Fitting a nanobody to an acidic helical site on RsbRD

A surface that mixes carboxylates with greasy side chains poses a double problem. A binder has to cover the nonpolar atoms without stranding charged groups away from water. The target here, the RsbT co-antagonist protein RsbRD N-terminal domain-containing protein from Chlorobiaceae, offered such a surface, rich in glutamate and built mostly from helices. Every structure and outcome below was predicted by computer, and no binding was measured.

Target sequence: MSTVEHLKAELLSIWMKRIESLENGESEQSYDTIAENLIKRITAEEPGFSSSEFYESNFEEYNPNMENNGH

Starting nanobody: QVQLVESGGGLVQAGGSLRLSCAASGFTRRIIRMHWYRQAPGKEREWVAAISRRTGNTHYADSVKGRFTISRDNAKNTVYLQMNSLKPEDTAVYYCNVLALLSWNKTARYWGQGTQVTVSS

A model of the two together, with the target as the first chain:
Amino acid sequence: MSTVEHLKAELLSIWMKRIESLENGESEQSYDTIAENLIKRITAEEPGFSSSEFYESNFEEYNPNMENNGH
Amino acid sequence: QVQLVESGGGLVQAGGSLRLSCAASGFTRRIIRMHWYRQAPGKEREWVAAISRRTGNTHYADSVKGRFTISRDNAKNTVYLQMNSLKPEDTAVYYCNVLALLSWNKTARYWGQGTQVTVSS
């Protein structure tokens, strides 16, 4: 994996841990700091990087209908 | 339009039971946790119980452990509070609260309008 691909994999891991901390009612603050640092480092390698687009692309499987079965 | 609608409140004698419901609708983002809070007249709102939407893990305030049970029905997007062995000090307006994740770094909390629980001696 390239350096930027490694940083992106770390970011996804940190985001998943952040979600788990929120689910357990634990502080997410340290994960925010780590994620922001990773985003800055990725952007230094790819100036057009969009963290919001990257999040949506990798967590697009969020589906309120699966969780609530609503319709 | 996100809506939270509480129901099941009422007047009950000490030692009795009530079951509260909170139906959540209009959520387009991941619901992370669901909670019950309560507020007695002249007091600050206090947390009562929480449940993880995904895992079902539960947490309780010490004042209600062993008497109250939080649960959820993910298919109905509804959270419940079973309240047993009720005491006059449980008298309060009970509020549903939902934590949702809007983006990787943005959350929102949503509140219902509350349901009154009155426990008489």
């Amino acid at each position: 994996m390239s350096t930027v691909e490694h940083l992106k994999a770390e970011l996804l891991s940190i985001w998943m841990k952040r979600i788990e901390s929120l689910e357990n009612g634990e502080s997410e603050q340290s994960y925010d700091t780590i994620a922001e640092n990773l985003i800055k480092r990725i952007t230094a390698e790819e100036p057009g990087f969009s963290s919001s687009e990257f999040y949506e692309s990798n967590f697009e499987e969020y589906n309120p209908n699966m969780e609530n079965n609503g319709h | 339009q996100v809506q939270l609608v509480e129901s099941g409140g009422g007047l009950v004698q000490a030692g009795g039971s009530l079951r509260l419901s909170c139906a959540a609708s209009g959520f387009t983002r991941r619901i992370i946790r669901m909670h019950w809070y309560r507020q007695a007249p002249g007091k600050e709102r206090e947390w009562v119980a929480a449940i993880s939407r995904r895992t079902g893990n539960t947490h309780y305030a010490d004042s209600v452990k062993g008497r109250f049970t939080i649960s959820r029905d993910n298919a109905k997007n509804t959270v419940y509070l079973q309240m047993n062995s009720l005491k006059p000090e449980d008298t309060a307006v009970y509020y549903c609260n939902v934590l949702a994740l809007l983006s990787w770094n943005k959350t929102a909390r949503y509140w219902g309008q509350g349901t009154q629980v009155t426990v008489s001696s």

Numbering runs sequentially along each chain, without an antibody scheme. All substitutions were in the nanobody, and each mutant was built on and compared with the incumbent, the best design up to that point.

In the starting model, Trp104 of CDR3 lay against the target's Trp15, Ala35, Ile39 and Tyr55, with Leu101 against target Ile19. Ile32 and Arg33 of CDR1 both met target Glu23. Arg29 of CDR1 and Arg54 of CDR2 formed salt bridges to the target's Glu56 and Glu23, respectively.

The first mutant, with p.Ile32Val, p.Arg33Glu and p.Leu99Tyr, was predicted to bind more weakly. It could not be placed reliably on the target. Binder Ile32 had covered target Leu22 and Glu23, whereas Leu99 had no regular partner. Shortening the isoleucine and putting an acid at position 33, beside that glutamate, were both plausible liabilities.

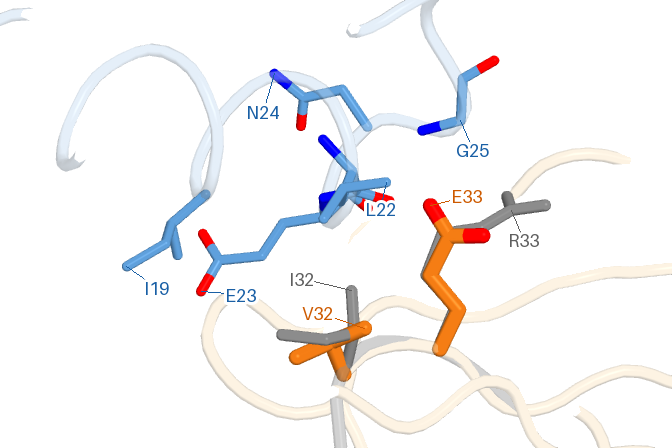
Substitutions p.Arg33Glu and p.Ile32Val, overlaid on the earlier pose near target Leu22 and Glu23, with old side chains gray, new ones orange and target residues blue. Here and below, any dashes link polar atoms that lie close in one sampled model; the text counts only contacts that most of the models share.

Combining p.Thr28Arg, p.Arg30Leu and p.Ser103Ala gave a predicted gain and a new incumbent. Binder Arg30 had only grazed target Ile19 and Tyr62, but leucine settled against Ile19, a natural hydrophobic match. The new Arg28 brushed target Met66, and Ala103 stayed as marginal as the serine. The pose also shifted, bringing binder Trp104 against target Arg18, so no single substitution could take the credit.

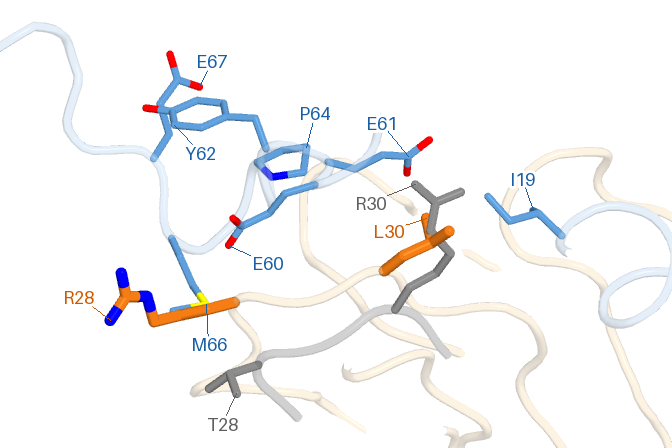
Substitutions p.Arg30Leu and p.Thr28Arg with target Ile19, Tyr62 and Met66.

The pair p.Phe27Trp and p.Arg53Ala brought a predicted loss. Neither aromatic residue at binder position 27 held a contact. In a shifted pose, Ala53 exchanged the arginine's glancing contact with target Pro64 for packing and a backbone hydrogen bond at target Tyr62. These added contacts did not explain the result.

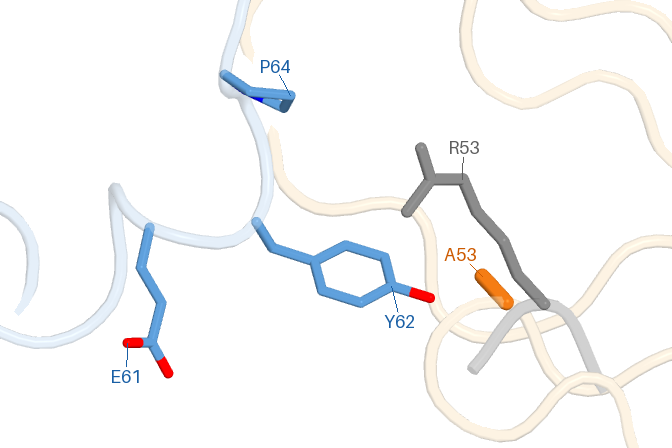
Substitution p.Arg53Ala with target Glu61, Tyr62 and Pro64.

With p.Arg33His and p.Trp104Gln, predicted binding was much weaker, and no dependable pose emerged. Binder Trp104 had reached from target Trp15 and Arg18 across to Ile39 and Tyr55. Glutamine offers little of the indole's broad nonpolar face, which probably mattered, although histidine also removed a reliable positive charge beside target Glu23.

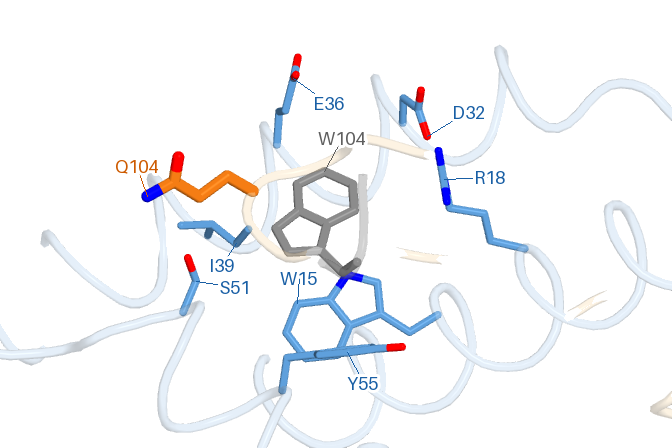
Substitution p.Trp104Gln, overlaid on the earlier pose among target Trp15, Arg18, Ile39 and Tyr55.

The mutant carrying p.Ile32Leu and p.Ser52Leu was expected to bind more weakly. Its placement was uncertain. Both original residues had adjoined target Glu23, the serine only lightly, so altered branching at 32 or extra bulk at 52 may have spoiled the fit there.

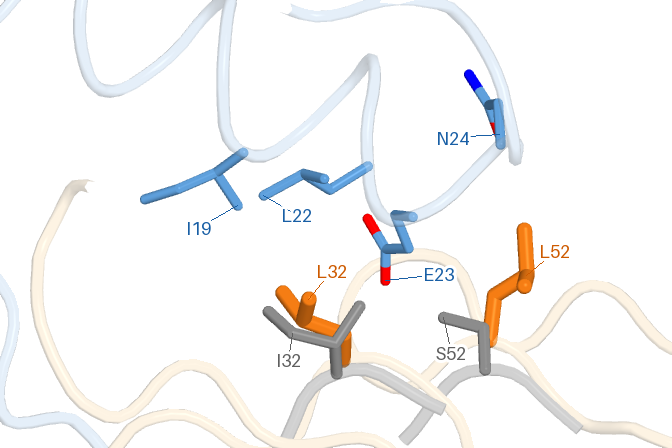
Substitutions p.Ile32Leu and p.Ser52Leu with target Leu22 and Glu23.

A large predicted loss followed p.Arg29Ile, p.Arg53Asp and p.Leu101Arg, again without a trustworthy pose. The two binder arginines had made only light contacts, whereas Leu101 had rested against target Ile19. A charge in that greasy spot could have been costly, as could an aspartate facing so acidic a target.

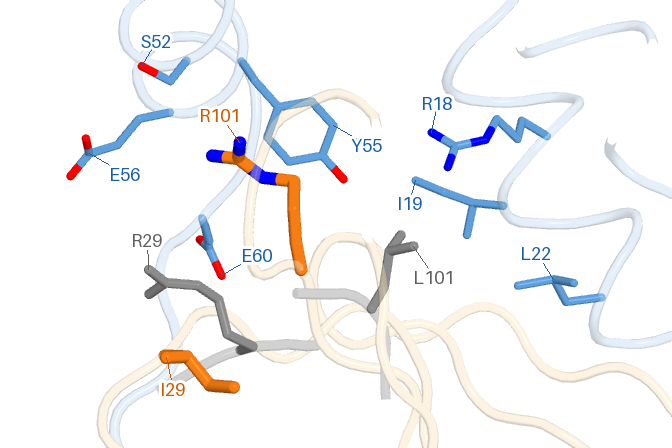
Substitutions p.Leu101Arg and p.Arg29Ile with target Ile19 and Glu56.

Together, p.Phe27Tyr and p.Asn105Leu were predicted to bind far more weakly. The mutant found no convincing position. Binder Phe27 had lacked a stable partner and Asn105 had merely skimmed target Arg18, so the old contacts offered little explanation.

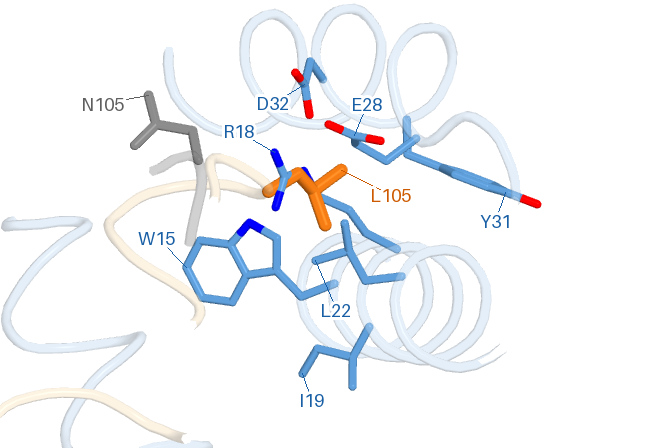
Substitution p.Asn105Leu, overlaid on the earlier pose near target Arg18.

The substitutions p.Arg33Lys and p.Arg53Lys produced a predicted gain, and both were carried forward. Binder Lys33 kept the arginine's packing against target Glu23 and added a hydrogen bond to its backbone. Lys53 brushed target Glu61 instead of Pro64, and binder Arg54 acquired a salt bridge to target Glu20. Retaining the charges while changing their reach may have suited the neighboring acids.

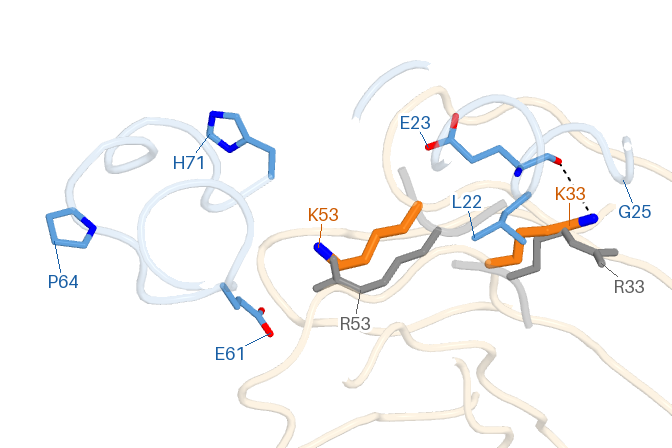
Substitutions p.Arg33Lys and p.Arg53Lys with target Glu23, Glu61 and Pro64.

For p.Trp104Ile with p.Asn105Tyr, the outcome was a large predicted loss. No credible complex was obtained. Isoleucine is hydrophobic but probably too small to cover the target patch that the indole had spanned, though the tyrosine introduced near target Arg18 may also have contributed.

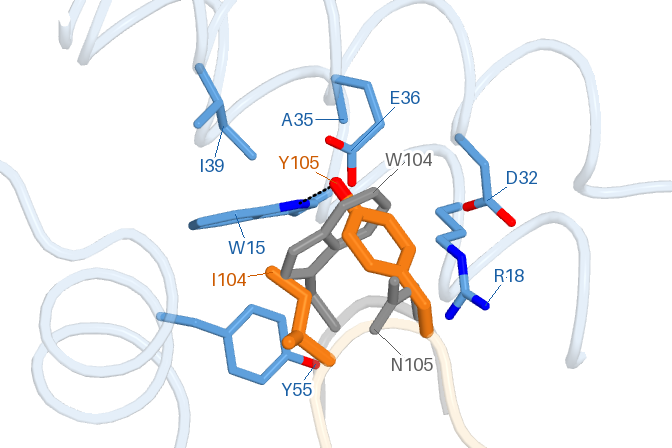
Substitutions p.Trp104Ile and p.Asn105Tyr with target Trp15, Arg18, Ile39 and Tyr55.

The mutant with p.Gly26Ser and p.Arg29Gly was predicted to bind more tightly and became the incumbent. Binder Arg29 had by then been forming salt bridges with target Glu56 and Glu60. Glycine gave these up for faint contacts with target Glu61 and Asn63, while position 26 remained unengaged. The contacts did not account for the gain, although glycine may have let CDR1 adopt a more comfortable conformation.

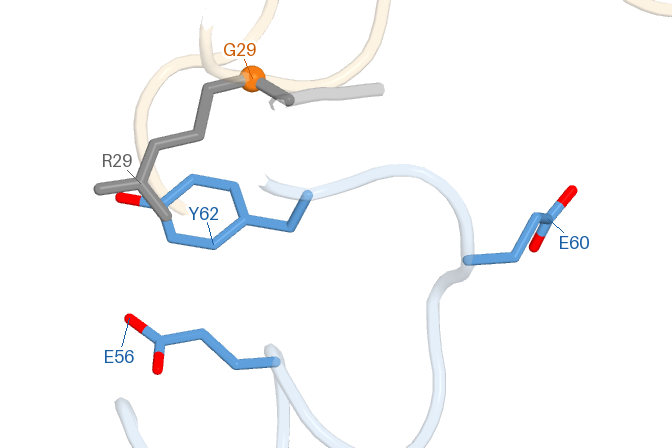
Substitution p.Arg29Gly with target Glu56, Glu60 and Tyr62.

Introducing p.Gly29Lys, p.Leu102Ile and p.Trp104Leu led to a predicted loss. The nanobody docked differently, with Lys29 paired to target Glu20 and the formerly idle position 102 against target Met16 and Ile19. Leu104 left the tryptophan's patch and made a backbone hydrogen bond to target Glu23. The new contacts apparently could not replace the aromatic anchor.

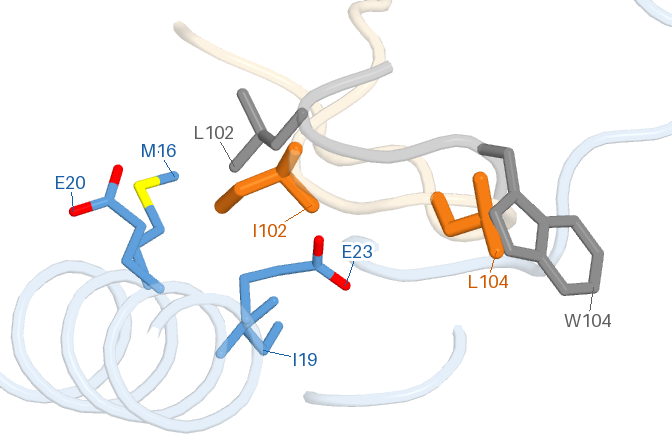
Substitutions p.Trp104Leu and p.Leu102Ile near target Met16, Ile19 and Glu23, with the old binder overlaid on the new pose.

Predicted binding fell sharply with p.Ser52Ile, p.Arg54Ile and p.Leu102Thr, leaving the pose unresolved. Binder Arg54 had bridged target Glu20 and Glu23, which isoleucine cannot do. That seemed the likeliest cause, since Ser52 had hardly engaged the target and Leu102 had no lasting contact.

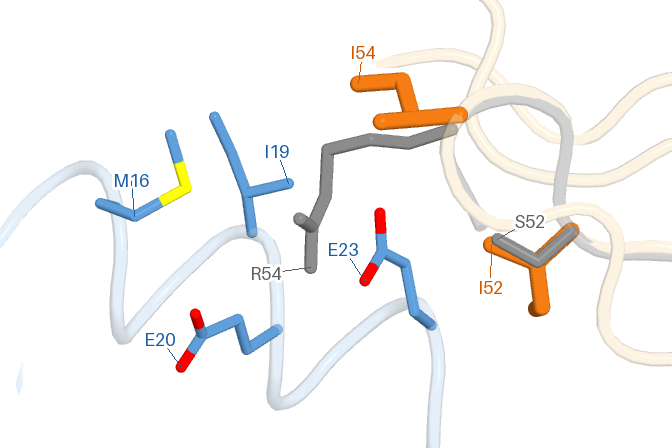
Substitutions p.Arg54Ile and p.Ser52Ile, overlaid on the earlier pose near target Glu20 and Glu23.

The combination of p.Gly29Glu, p.Leu102Gln and p.Thr107Ile was expected to bind much more weakly. It too lacked a reliable placement. Glutamate at binder position 29 could have been repelled by target Glu61, and isoleucine may have crowded target Leu22, where Thr107 had rested.

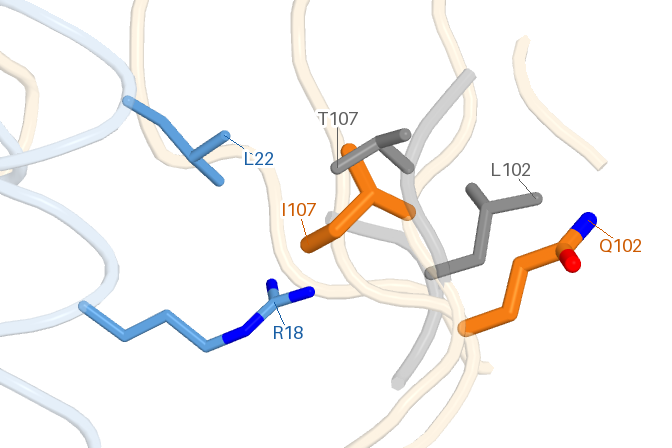
Substitutions p.Thr107Ile and p.Leu102Gln with target Arg18 and Leu22.

With p.Ser26Val, p.Ser52Pro and p.Leu102Arg came a predicted gain, and this mutant took over as incumbent. Unlike the serine, binder Val26 lay against target Glu61 and made a backbone hydrogen bond to Asn63. Its neighbor Phe27 now contacted target Tyr62 and paired backbone to backbone with Asn63. Binder Pro52 fitted more closely against target Glu23, while Arg102 just reached target Glu60. Docking CDR1 along the target loop probably helped, though the substitutions were not tested separately.

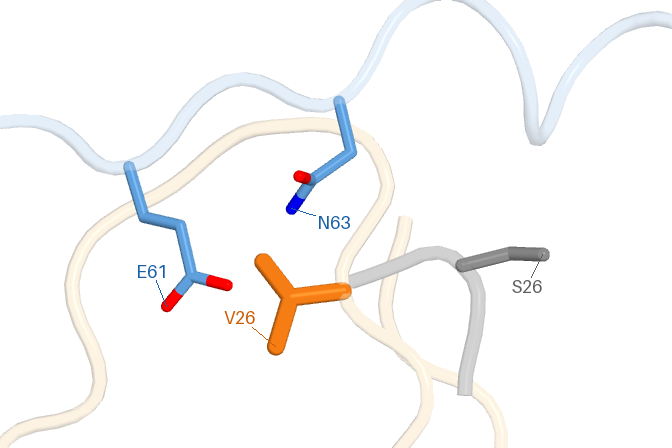
Substitution p.Ser26Val near target Glu61 and Asn63, with the old binder overlaid on the new pose.

The mutant bearing p.Val26Ile and p.Thr107Val showed a large predicted loss. Binder Ile26 kept the hydrogen bond to target Asn63 but lost the packing against Glu61. Val107 still met target Leu22, though without threonine's hydroxyl. Such modest contact changes hardly explained the size of the effect.

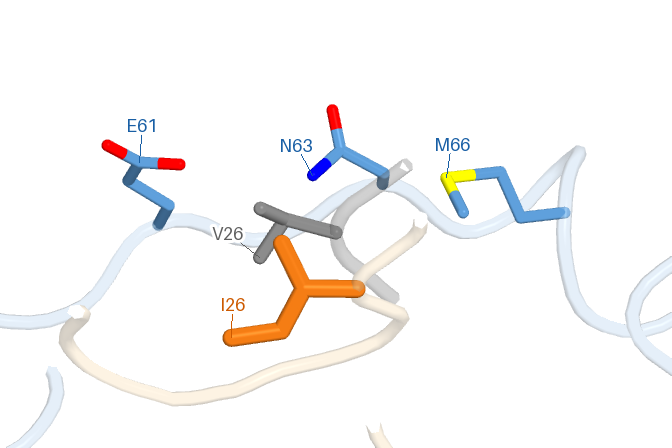
Substitution p.Val26Ile with target Glu61, Asn63 and Met66.

Making p.Arg28Ser, p.Gly29Arg and p.Lys33Arg weakened predicted binding greatly. In the incumbent, binder Arg28 had taken up the salt bridges to target Glu56 and Glu60, and serine lost them. Arg29 lacked glycine's backbone hydrogen bond to target Glu61, and Arg33 bonded to the backbone of target Leu22 instead of Glu23. Binder Val26, Phe27 and Ile32 also lost contacts, suggesting that CDR1 had loosened, which a new salt bridge from Lys53 to target Glu61 did not offset.

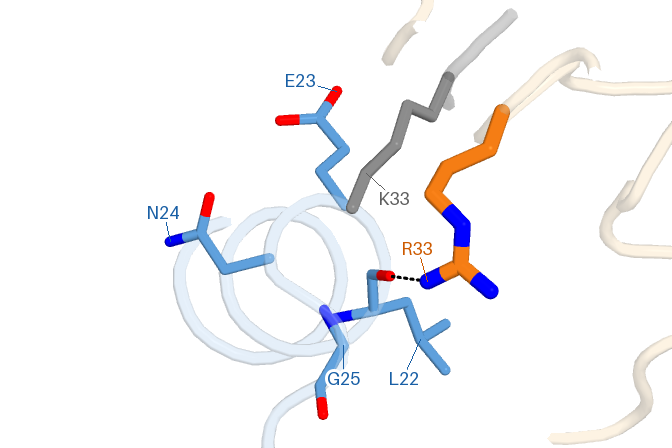
Substitution p.Lys33Arg with target Leu22, Glu23 and Gly25.

The best design overall was therefore the mutant that introduced Val26, Pro52 and Arg102, and it also carried Arg28, Gly29, Leu30, Lys33, Lys53 and Ala103. It was predicted to bind far more tightly than the starting nanobody, with moderate confidence in the modelled interface.

Final nanobody: QVQLVESGGGLVQAGGSLRLSCAASVFRGLIIKMHWYRQAPGKEREWVAAIPKRTGNTHYADSVKGRFTISRDNAKNTVYLQMNSLKPEDTAVYYCNVLALRAWNKTARYWGQGTQVTVSS

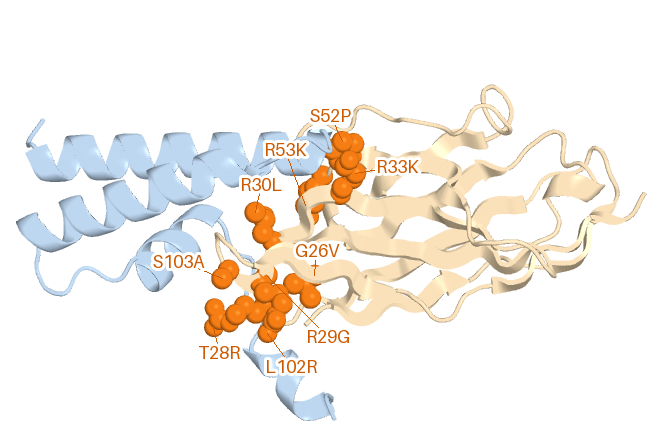
The whole final complex, with the target pale blue, the binder pale orange and side chains that differ from the start as orange spheres.

The predictions favor tryptophan at binder position 104, covering the target's Trp15, Arg18, Ala35, Ile39 and Tyr55. They also favor aliphatic residues at binder positions 30, 32 and 101 over target Ile19 and Leu22, with Thr107 alongside. Positive charge appears most useful where it has a specific partner: binder Arg54 at target Glu20 and Glu23, Lys33 at the Glu23 backbone, and Arg28 at Glu56 and Glu60. Compact Pro52 fits beside target Glu23, while binder Val26, Phe27 and Gly29 suit close backbone contact with the target loop from Glu61 to Asn63.

The changes to avoid, on these predictions, are smaller side chains at binder position 104, acids facing the target's glutamates, and loss of the charge-paired arginines. Even conservative swaps at 26, 32 and 107 deserve caution. Because every mutant combined substitutions, each of these preferences remains an inference.